# A minibinder on the C-terminal domain of DnaA

The binder covers a largely helical surface on the chromosomal replication initiator DnaA C-terminal domain-containing protein from Hymenobacteraceae. Aliphatic side chains lie at the middle of this patch, with histidines and other polar or charged residues around them.

Target sequence: METEVNLDFIQKTVAEYFQVSLDSLKAKTRKKEIVTARQVAMYFAKEFTSHSLKSIGYHFGGRDHSTVIHSVQTVSDLIDTDKKFKASIQELQKKFKSKAG

Starting minibinder, 66 residues: GGPPLTEAELRRVAARLIAEFAREFGLSPEHVEILRDFFLAHREEPRPSPELVRRKLRQAVRIILN

Predicted structure:
């Protein structure tokens, strides 16, 4: 409760980083740039909050737990195979890491 | 060689692996349902090897339990 990392902060921070609108993270669009940002936001929501998979999905446009699992897995795989993507995640992670601590 | 696994055969492989992970990690019936839903909803490879299925399901278990 003393941390400032919550779903709203994660969504705002990731949306700003990827230069997409906050509303687009909750939308149904499958535009590649928006899907990537949304998956990254779900990944950080799982990593830095205590929200359940169902609760995370709810905050991303009513998505189900299977979509959240898939998104976290996709981001984890990209971190392992794409050096530029990994650097982006590490940069973003710094914004959340000290606040989650 | 032999033909690729059918969808029915692949689902049986996945069911066996899910049961195996349920014992290994002490999964609840609810966790098992989540894993099954995940397997049915999200497959990027239409004919994954049993090894790929095992790896993806184990990763999903860790996400569910973490």
């Amino acid at each position: 409760m003393e941390t400032e990392v919550n779903l709203d902060f994660i969504q705002k921070t990731v949306a700003e980083y990827f230069q997409v609108s906050l509303d687009s993270l909750k939308a149904k669009t499958r535009k590649k740039e928006i899907v990537t940002a949304r998956q990254v936001a779900m990944y950080f929501a799982k990593e830095f909050t205590s929200h359940s998979l169902k609760s995370i999905g709810y905050h991303f446009g009513g998505r189900d737990h299977s979509t959240v699992i898939h998104s976290v897995q996709t981001v984890s795989d990209l971190i392992d195979t794409d050096k530029k993507f990994k650097a982006s995640i590490q940069e973003l992670q710094k914004k959340f890491k000290s606040k989650a601590g | 060689g032999g033909p690729p696994l059918t969808e029915a055969e692949l689902r049986r492989v996945a069911a066996r692996l899910i049961a195996e992970f349920a014992r290994e990690f002490g999964l609840s019936p609810e966790h098992v349902e989540i894993l099954r839903d995940f397997f049915l909803a999200h497959r990027e490879e239409p004919r994954p090897s049993p090894e790929l299925v095992r790896r993806k399901l184990r990763q999903a278990v860790r996400i569910i339990l973490n």

Nothing here is measured in a laboratory: structures and outcomes alike are computed. Each trial alters the best design so far, called the parent, and its substitutions carry forward only if predicted binding improves.

## Helices 2 and 3 against the target surface

In trial 1, the binder is altered by F39L and K56R. Its predicted grip on the target is thereby loosened. On helix 3, R56 keeps the lysine's backbone hydrogen bond to target Q73 and its salt bridge with target D77. Position 39, on helix 2, has no steady target contact in either form, but binder loop residue E44 loses its contact with target H70. The smaller leucine may alter the binder's internal packing, although neither substitution is isolated.

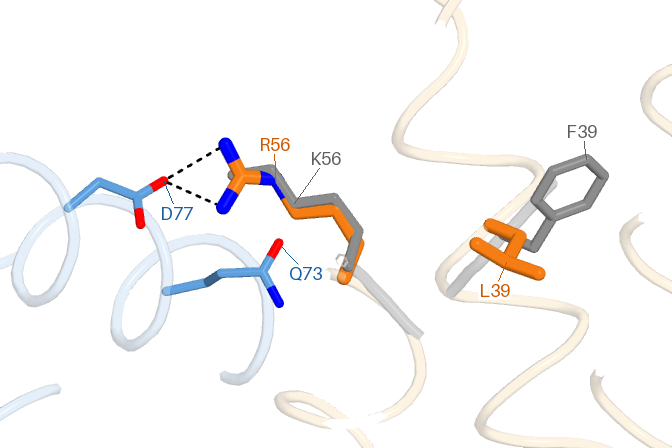
K56R and F39L with target Q73 and D77; in close-ups, old side chains are gray, new ones orange and target residues blue. Each close-up shows one of several predicted models, with close polar atoms joined by dashes; some don't hold up in repeat predictions, and the text doesn't count them.

Trial 2 introduces H42S, K56S and I64T, and the predicted binding outlook is negative. In the loop, H42 rests against target S66, T67 and H70, contacts that the short serine loses. S56 gives up the salt bridge with target D77, and position 64, on helix 3, trades target I69 for target L53. Binder E44 also leaves target H70. Any of these losses could contribute.

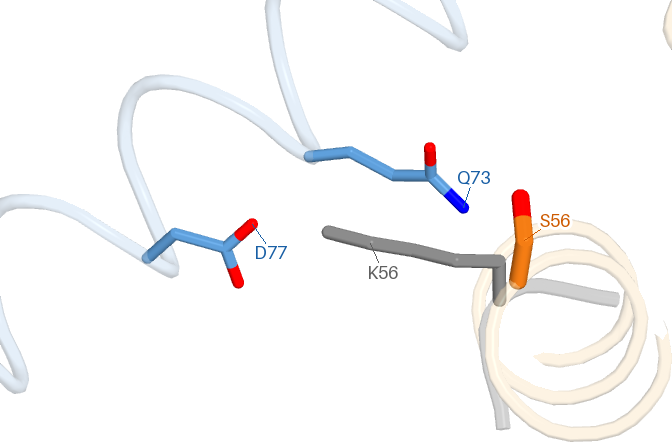
K56S with target Q73 and D77.

Owing to F38M and N66D in trial 3, the modelled complex weakens. On helix 2, M38 still meets target I69 but lacks the phenylalanine's contact with target H70 and backbone hydrogen bond to target S66. Binder D37 also loses its hydrogen bond to target H65. The terminal D66 gains a backbone hydrogen bond to target K46, so a poorer fit of helix 2 seems the likelier cause.

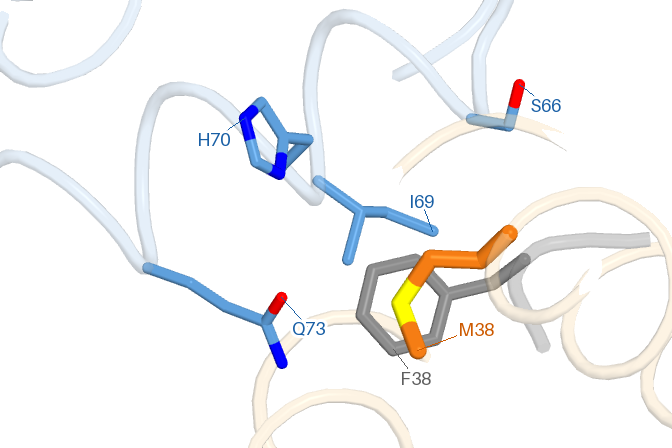
F38M with target S66, I69, H70 and Q73.

With Q59S and I63V in place on helix 3 in trial 4, predicted binding stays about level, and the parent is retained. Serine hydrogen-bonds to target Q73, where glutamine bonds to target D77. The shorter V63 no longer reaches target Q73 but keeps target I69 and V72 and the backbone hydrogen bond to target K46, which may be sufficient.

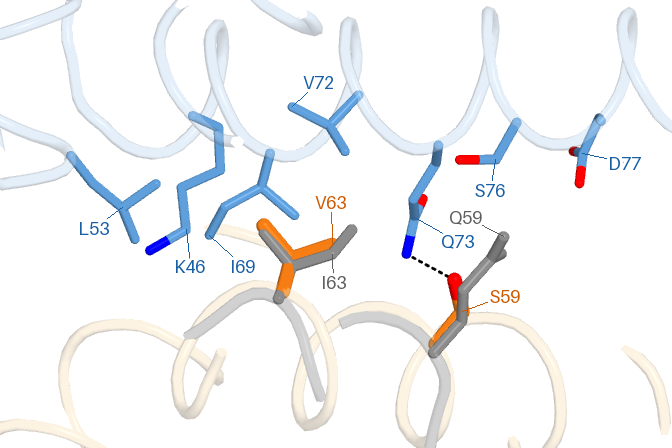
I63V and Q59S with target K46, L53, I69, V72, Q73, S76 and D77.

Trial 5 compares the parent with an E33R, K56R and Q59S variant. Of the two, the better predicted binder is the variant, which becomes the parent. On helix 2, R33 grazes target H65, whereas E33 has no steady contact. S59 again exchanges target D77 for Q73 as its hydrogen-bond partner, and R56 keeps the backbone bond to target Q73 without the salt bridge. These contacts do not clearly explain the gain. E33R is the only newly tried substitution, but the combination may matter.

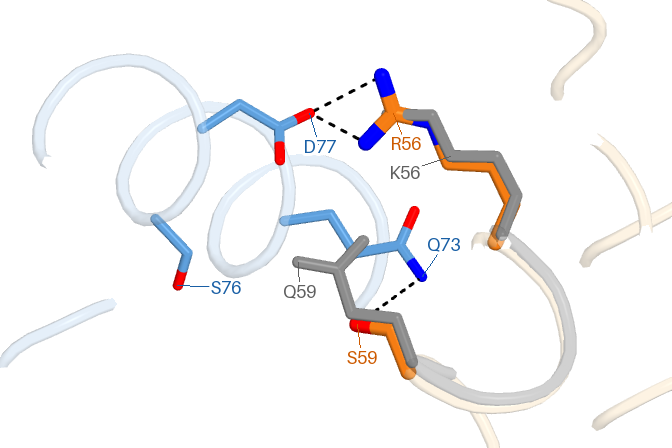
Q59S and K56R with target Q73, S76 and D77.

## The aliphatic patch and the binder's connecting loop

In trial 6, D37N with I64F greatly weakens predicted binding. In the parent, D37 on helix 2 hydrogen-bonds to target H65, and I64 lies against target I69. The variant cannot be placed reliably on the target, so its contacts are unknown. A phenyl ring may crowd the patch, or the neutral amide may be a poorer partner for histidine.

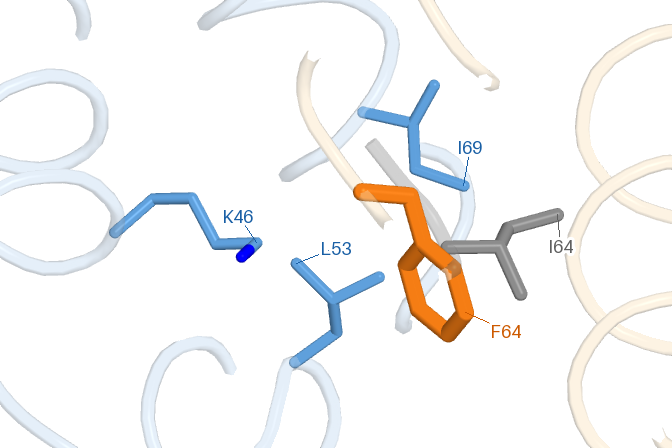
I64F with target K46, L53 and I69.

In trial 7, the binder is altered by E45A and V61A. Its predicted grip stays much as it was, and neither is kept. Position 45 in the loop and position 61 on helix 3 make no steady target contact before or after, consistent with their tolerating alanine here.

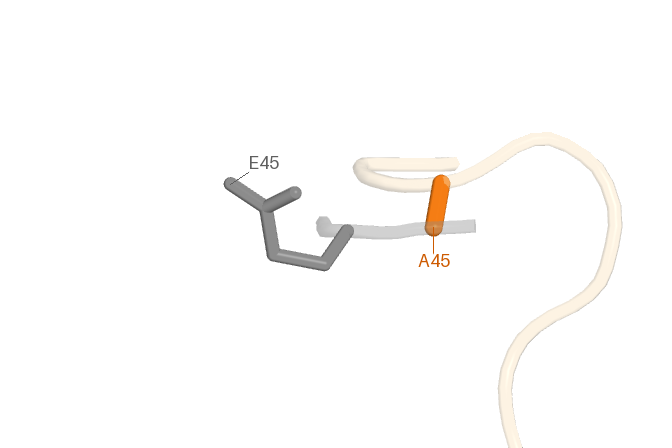
E45A, with no target residue near enough to draw.

For F39L, R43L and V61A in trial 8, the computed binding outlook is negative. None of these positions, in helix 2, the loop and helix 3 respectively, engages the target in either design, so contacts offer no explanation. F39L is shared with trial 1, which suggests, without isolating it, that F39 supports the binder's fold.

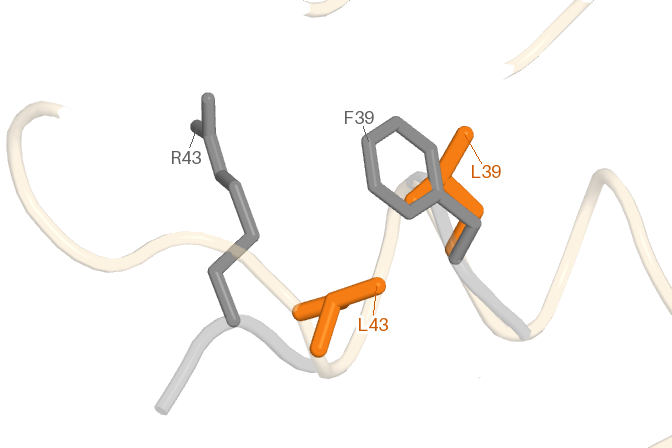
F39L and R43L, with no target residue in drawing range.

Owing to E44A and I63L in trial 9, the complex is predicted to weaken sharply. Loop position 44 has no steady target contact in this parent or the variant. L63 retains target I69, V72 and the backbone bond to target K46, and adds packing against that lysine. The contacts leave the drop unexplained. Since valine is tolerated in trial 4, position 63 may prefer a β-branched side chain, though E44A could act indirectly.

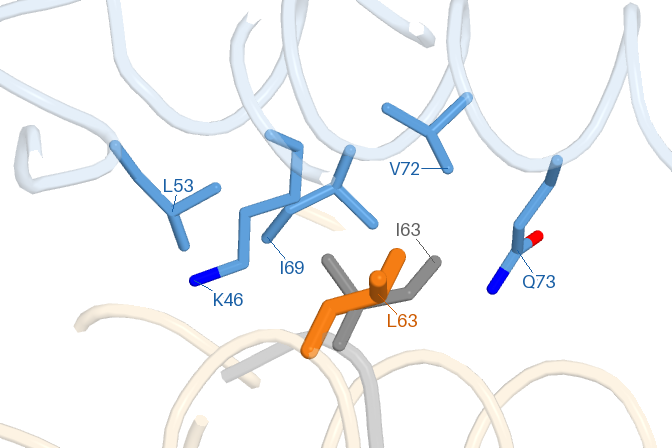
I63L with target K46, L53, I69, V72 and Q73.

With H42S and I64D in place in trial 10, predicted binding falls steeply, and no dependable bound arrangement emerges. The parent's H42 touches target S66 and H70 and hydrogen-bonds to the backbone of target S66 and T67. Serine probably cannot span that gap, while aspartate at 64 would put a charge against nonpolar target I69.

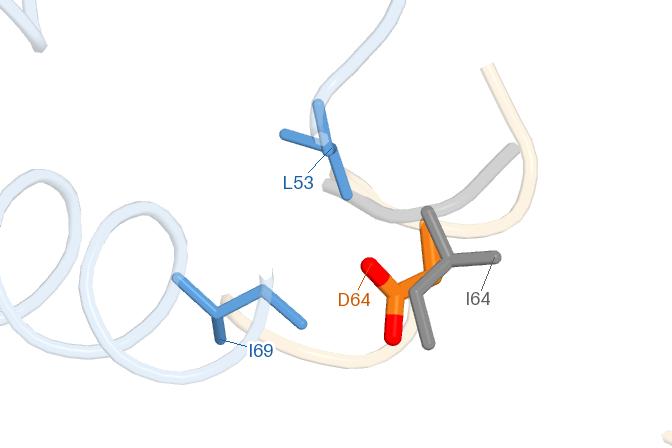
I64D with target L53 and I69.

## The target's glutamine and aspartate

Trial 11 sets the parent against an R56E and I64V variant. The better predicted binder is the parent, by a wide margin. E56 keeps the backbone bond to target Q73 but brings a negative charge close to target D77. V64 only brushes target L53 and I69, where isoleucine sits firmly against the latter. Repulsion and reduced packing are both plausible costs.

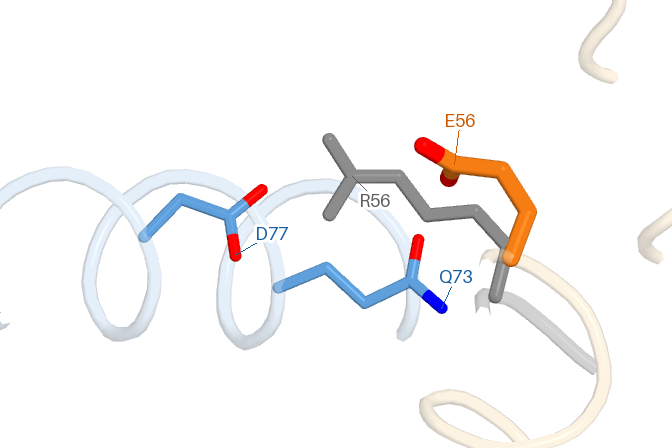
R56E with target Q73 and D77.

In trial 12, E44F with S59R weakens predicted binding. Position 44 remains without a steady target contact. R59 still lies against target Q73, now hydrogen-bonding to its backbone, and adds a salt bridge with target D77. The loss is not evident from these contacts, and an added salt bridge clearly does not guarantee a better prediction.

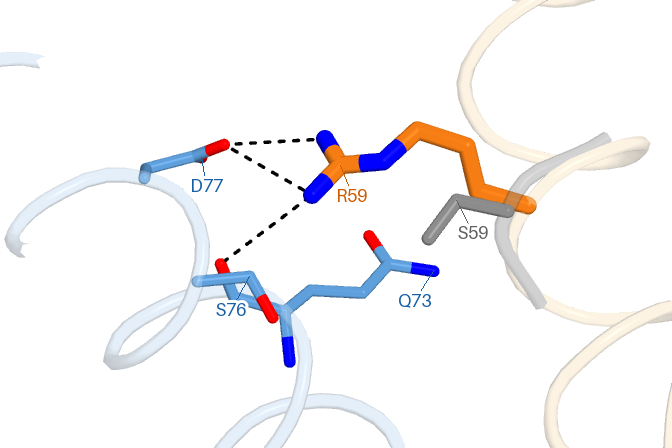
S59R with target Q73, S76 and D77.

## The target's histidines and the binder scaffold

In trial 13, the binder is altered by D37E and A41G on helix 2. Its expected grip is essentially unchanged, and the parent stands. E37 preserves the hydrogen bond to target H65, adding packing there and a backbone bond to target S66. G41 loses alanine's faint contact with that serine. Either carboxylate appears to serve at 37, although opposing effects could cancel.

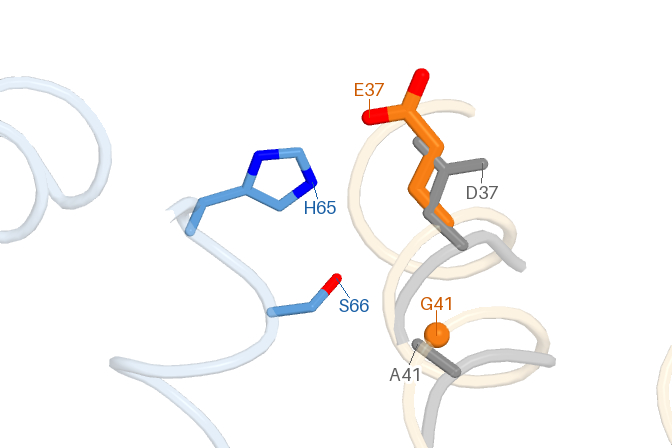
D37E and A41G with target H65 and S66.

Trial 14 introduces R33Q and F38I, and the predicted binding outlook is strongly negative. The variant's position on the target is uncertain. In the parent, R33 only skims target H65, while F38 engages target S66, I69 and H70. Replacing the flat ring with a branched side chain is therefore the likelier cause, in line with trial 3.

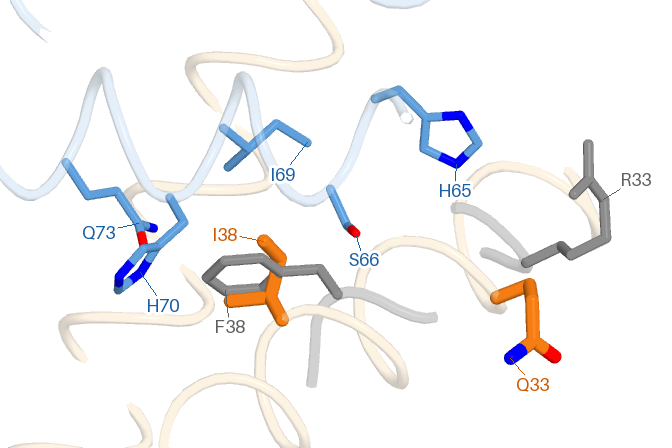
F38I and R33Q with target H65, S66, I69, H70 and Q73.

Owing to A14G and R16E in trial 15, the modelled complex strengthens, and both carry forward. These helix 1 positions have no steady target contact before or after, so the interface contacts do not explain the gain. An effect on helix packing or overall charge is possible.

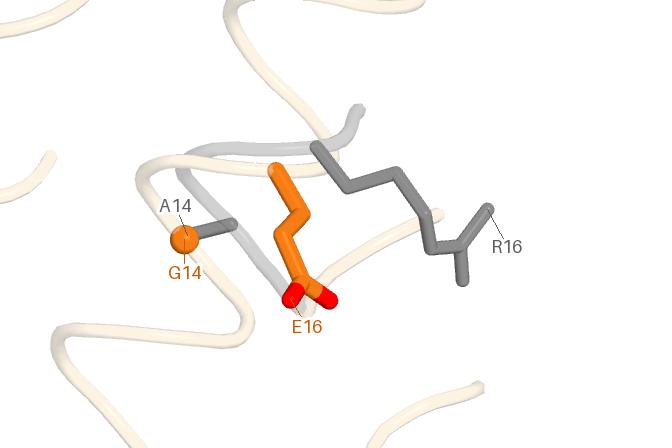
A14G and R16E, with no target residue close enough to show.

With F38M, R55N and I64Y in place in trial 16, predicted binding falls sharply, leaving no trustworthy model of the complex. R55, on helix 3, has no steady target contact in the parent. F38, however, lies against target S66, I69, H70 and Q73, and I64 also meets target I69. Changing both probably disrupts packing around that central isoleucine.

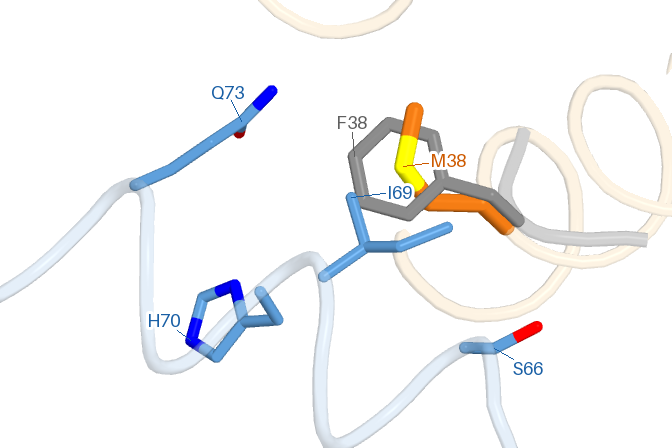
F38M, with the variant laid onto the parent's pose, beside target S66, I69, H70 and Q73.

Trial 17 compares the parent with an H42F and V53L variant. The better predicted binder is the variant, which becomes the parent. F42 keeps the histidine's contact with target H70 but not with target S66, and binder position 53, on helix 3, has no steady target contact in either form. Elsewhere, R56 gains a salt bridge with target D77 and F38 leaves target Q73. A phenyl ring may suit target H70 better, or the leucine may adjust helix 3; the trial cannot separate them.

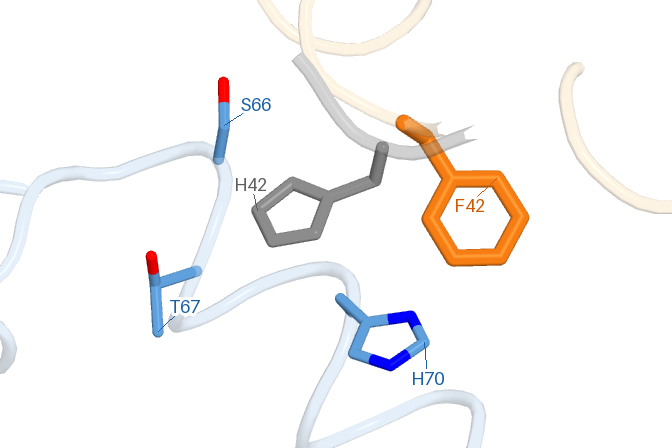
H42F with target S66, T67 and H70.

In trial 18, G2E with V61A weakens predicted binding. Neither position 2, in the N-terminal loop, nor position 61 contacts the target steadily in either design, yet binder D37 loses a backbone hydrogen bond to target S66. The effect appears indirect. The neutral result with V61A in trial 7 points tentatively to G2E, though the parent differs.

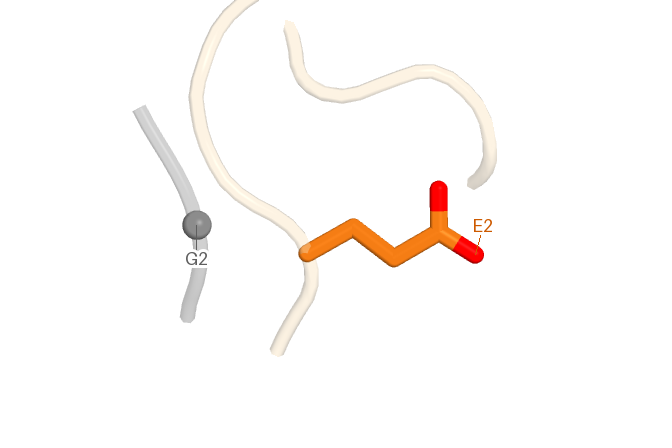
G2E, with the old binder laid onto the new pose and no target residue near enough to draw.

In trial 19, the binder is altered by L35N and P50A. Its predicted grip is thereby greatly loosened, and no reliable placement is found. Neither L35 on helix 2 nor P50 on helix 3 has a steady target contact in the parent. A polar asparagine may disturb the binder's core, or losing proline may reshape the start of helix 3.

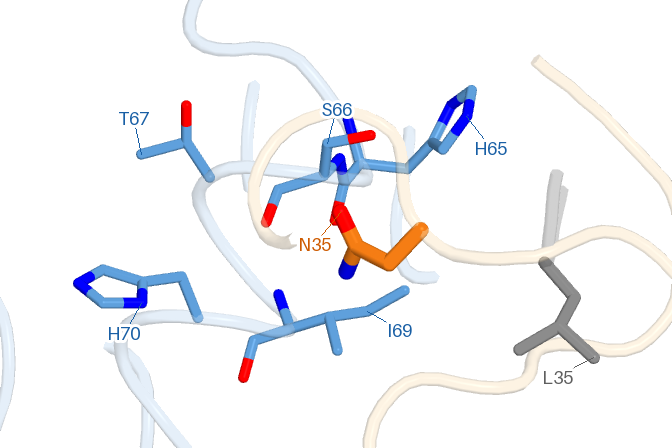
L35N, with the variant laid onto the parent's pose, beside target H65, S66, T67, I69 and H70.

## The interface as a whole

The best design is the trial 17 variant, carrying A14G, R16E, E33R, H42F, V53L, K56R and Q59S. It is predicted to bind far better than the starting design, and its interface is modelled with confidence.

Final sequence: GGPPLTEAELRRVGAELIAEFAREFGLSPEHVRILRDFFLAFREEPRPSPELLRRRLRSAVRIILN

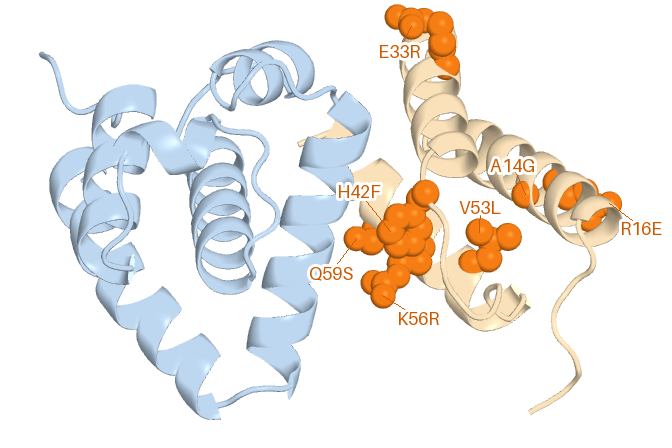
The final complex, with the target pale blue, the binder pale orange and side chains that differ from the start as orange spheres.

The predictions favor close nonpolar packing around target I69, supplied by binder F38, I63 and I64. They favor phenylalanine at 38, a β-branched residue at 63 that also reaches target V72, and isoleucine at 64. A ring at binder position 42, phenylalanine in the best design, joins F38 against target H70, while binder I34 covers target H65.

Around this center, the favored polar residues are a carboxylate at 37 for target H65, a basic residue at 56 near target D77, and serine at 59 for target Q73. Binder I63 and N66 add backbone hydrogen bonds to target K46.

The predictions disfavor variants with methionine or isoleucine at 38, serine at 42, glutamate at 56, arginine at 59, leucine at 63, or a smaller, polar or aromatic residue at 64. Positions without target contacts also matter: variants containing F39L or L35N fare worse, while A14G with R16E fares better. Because every trial combines substitutions, each single-position preference remains an inference.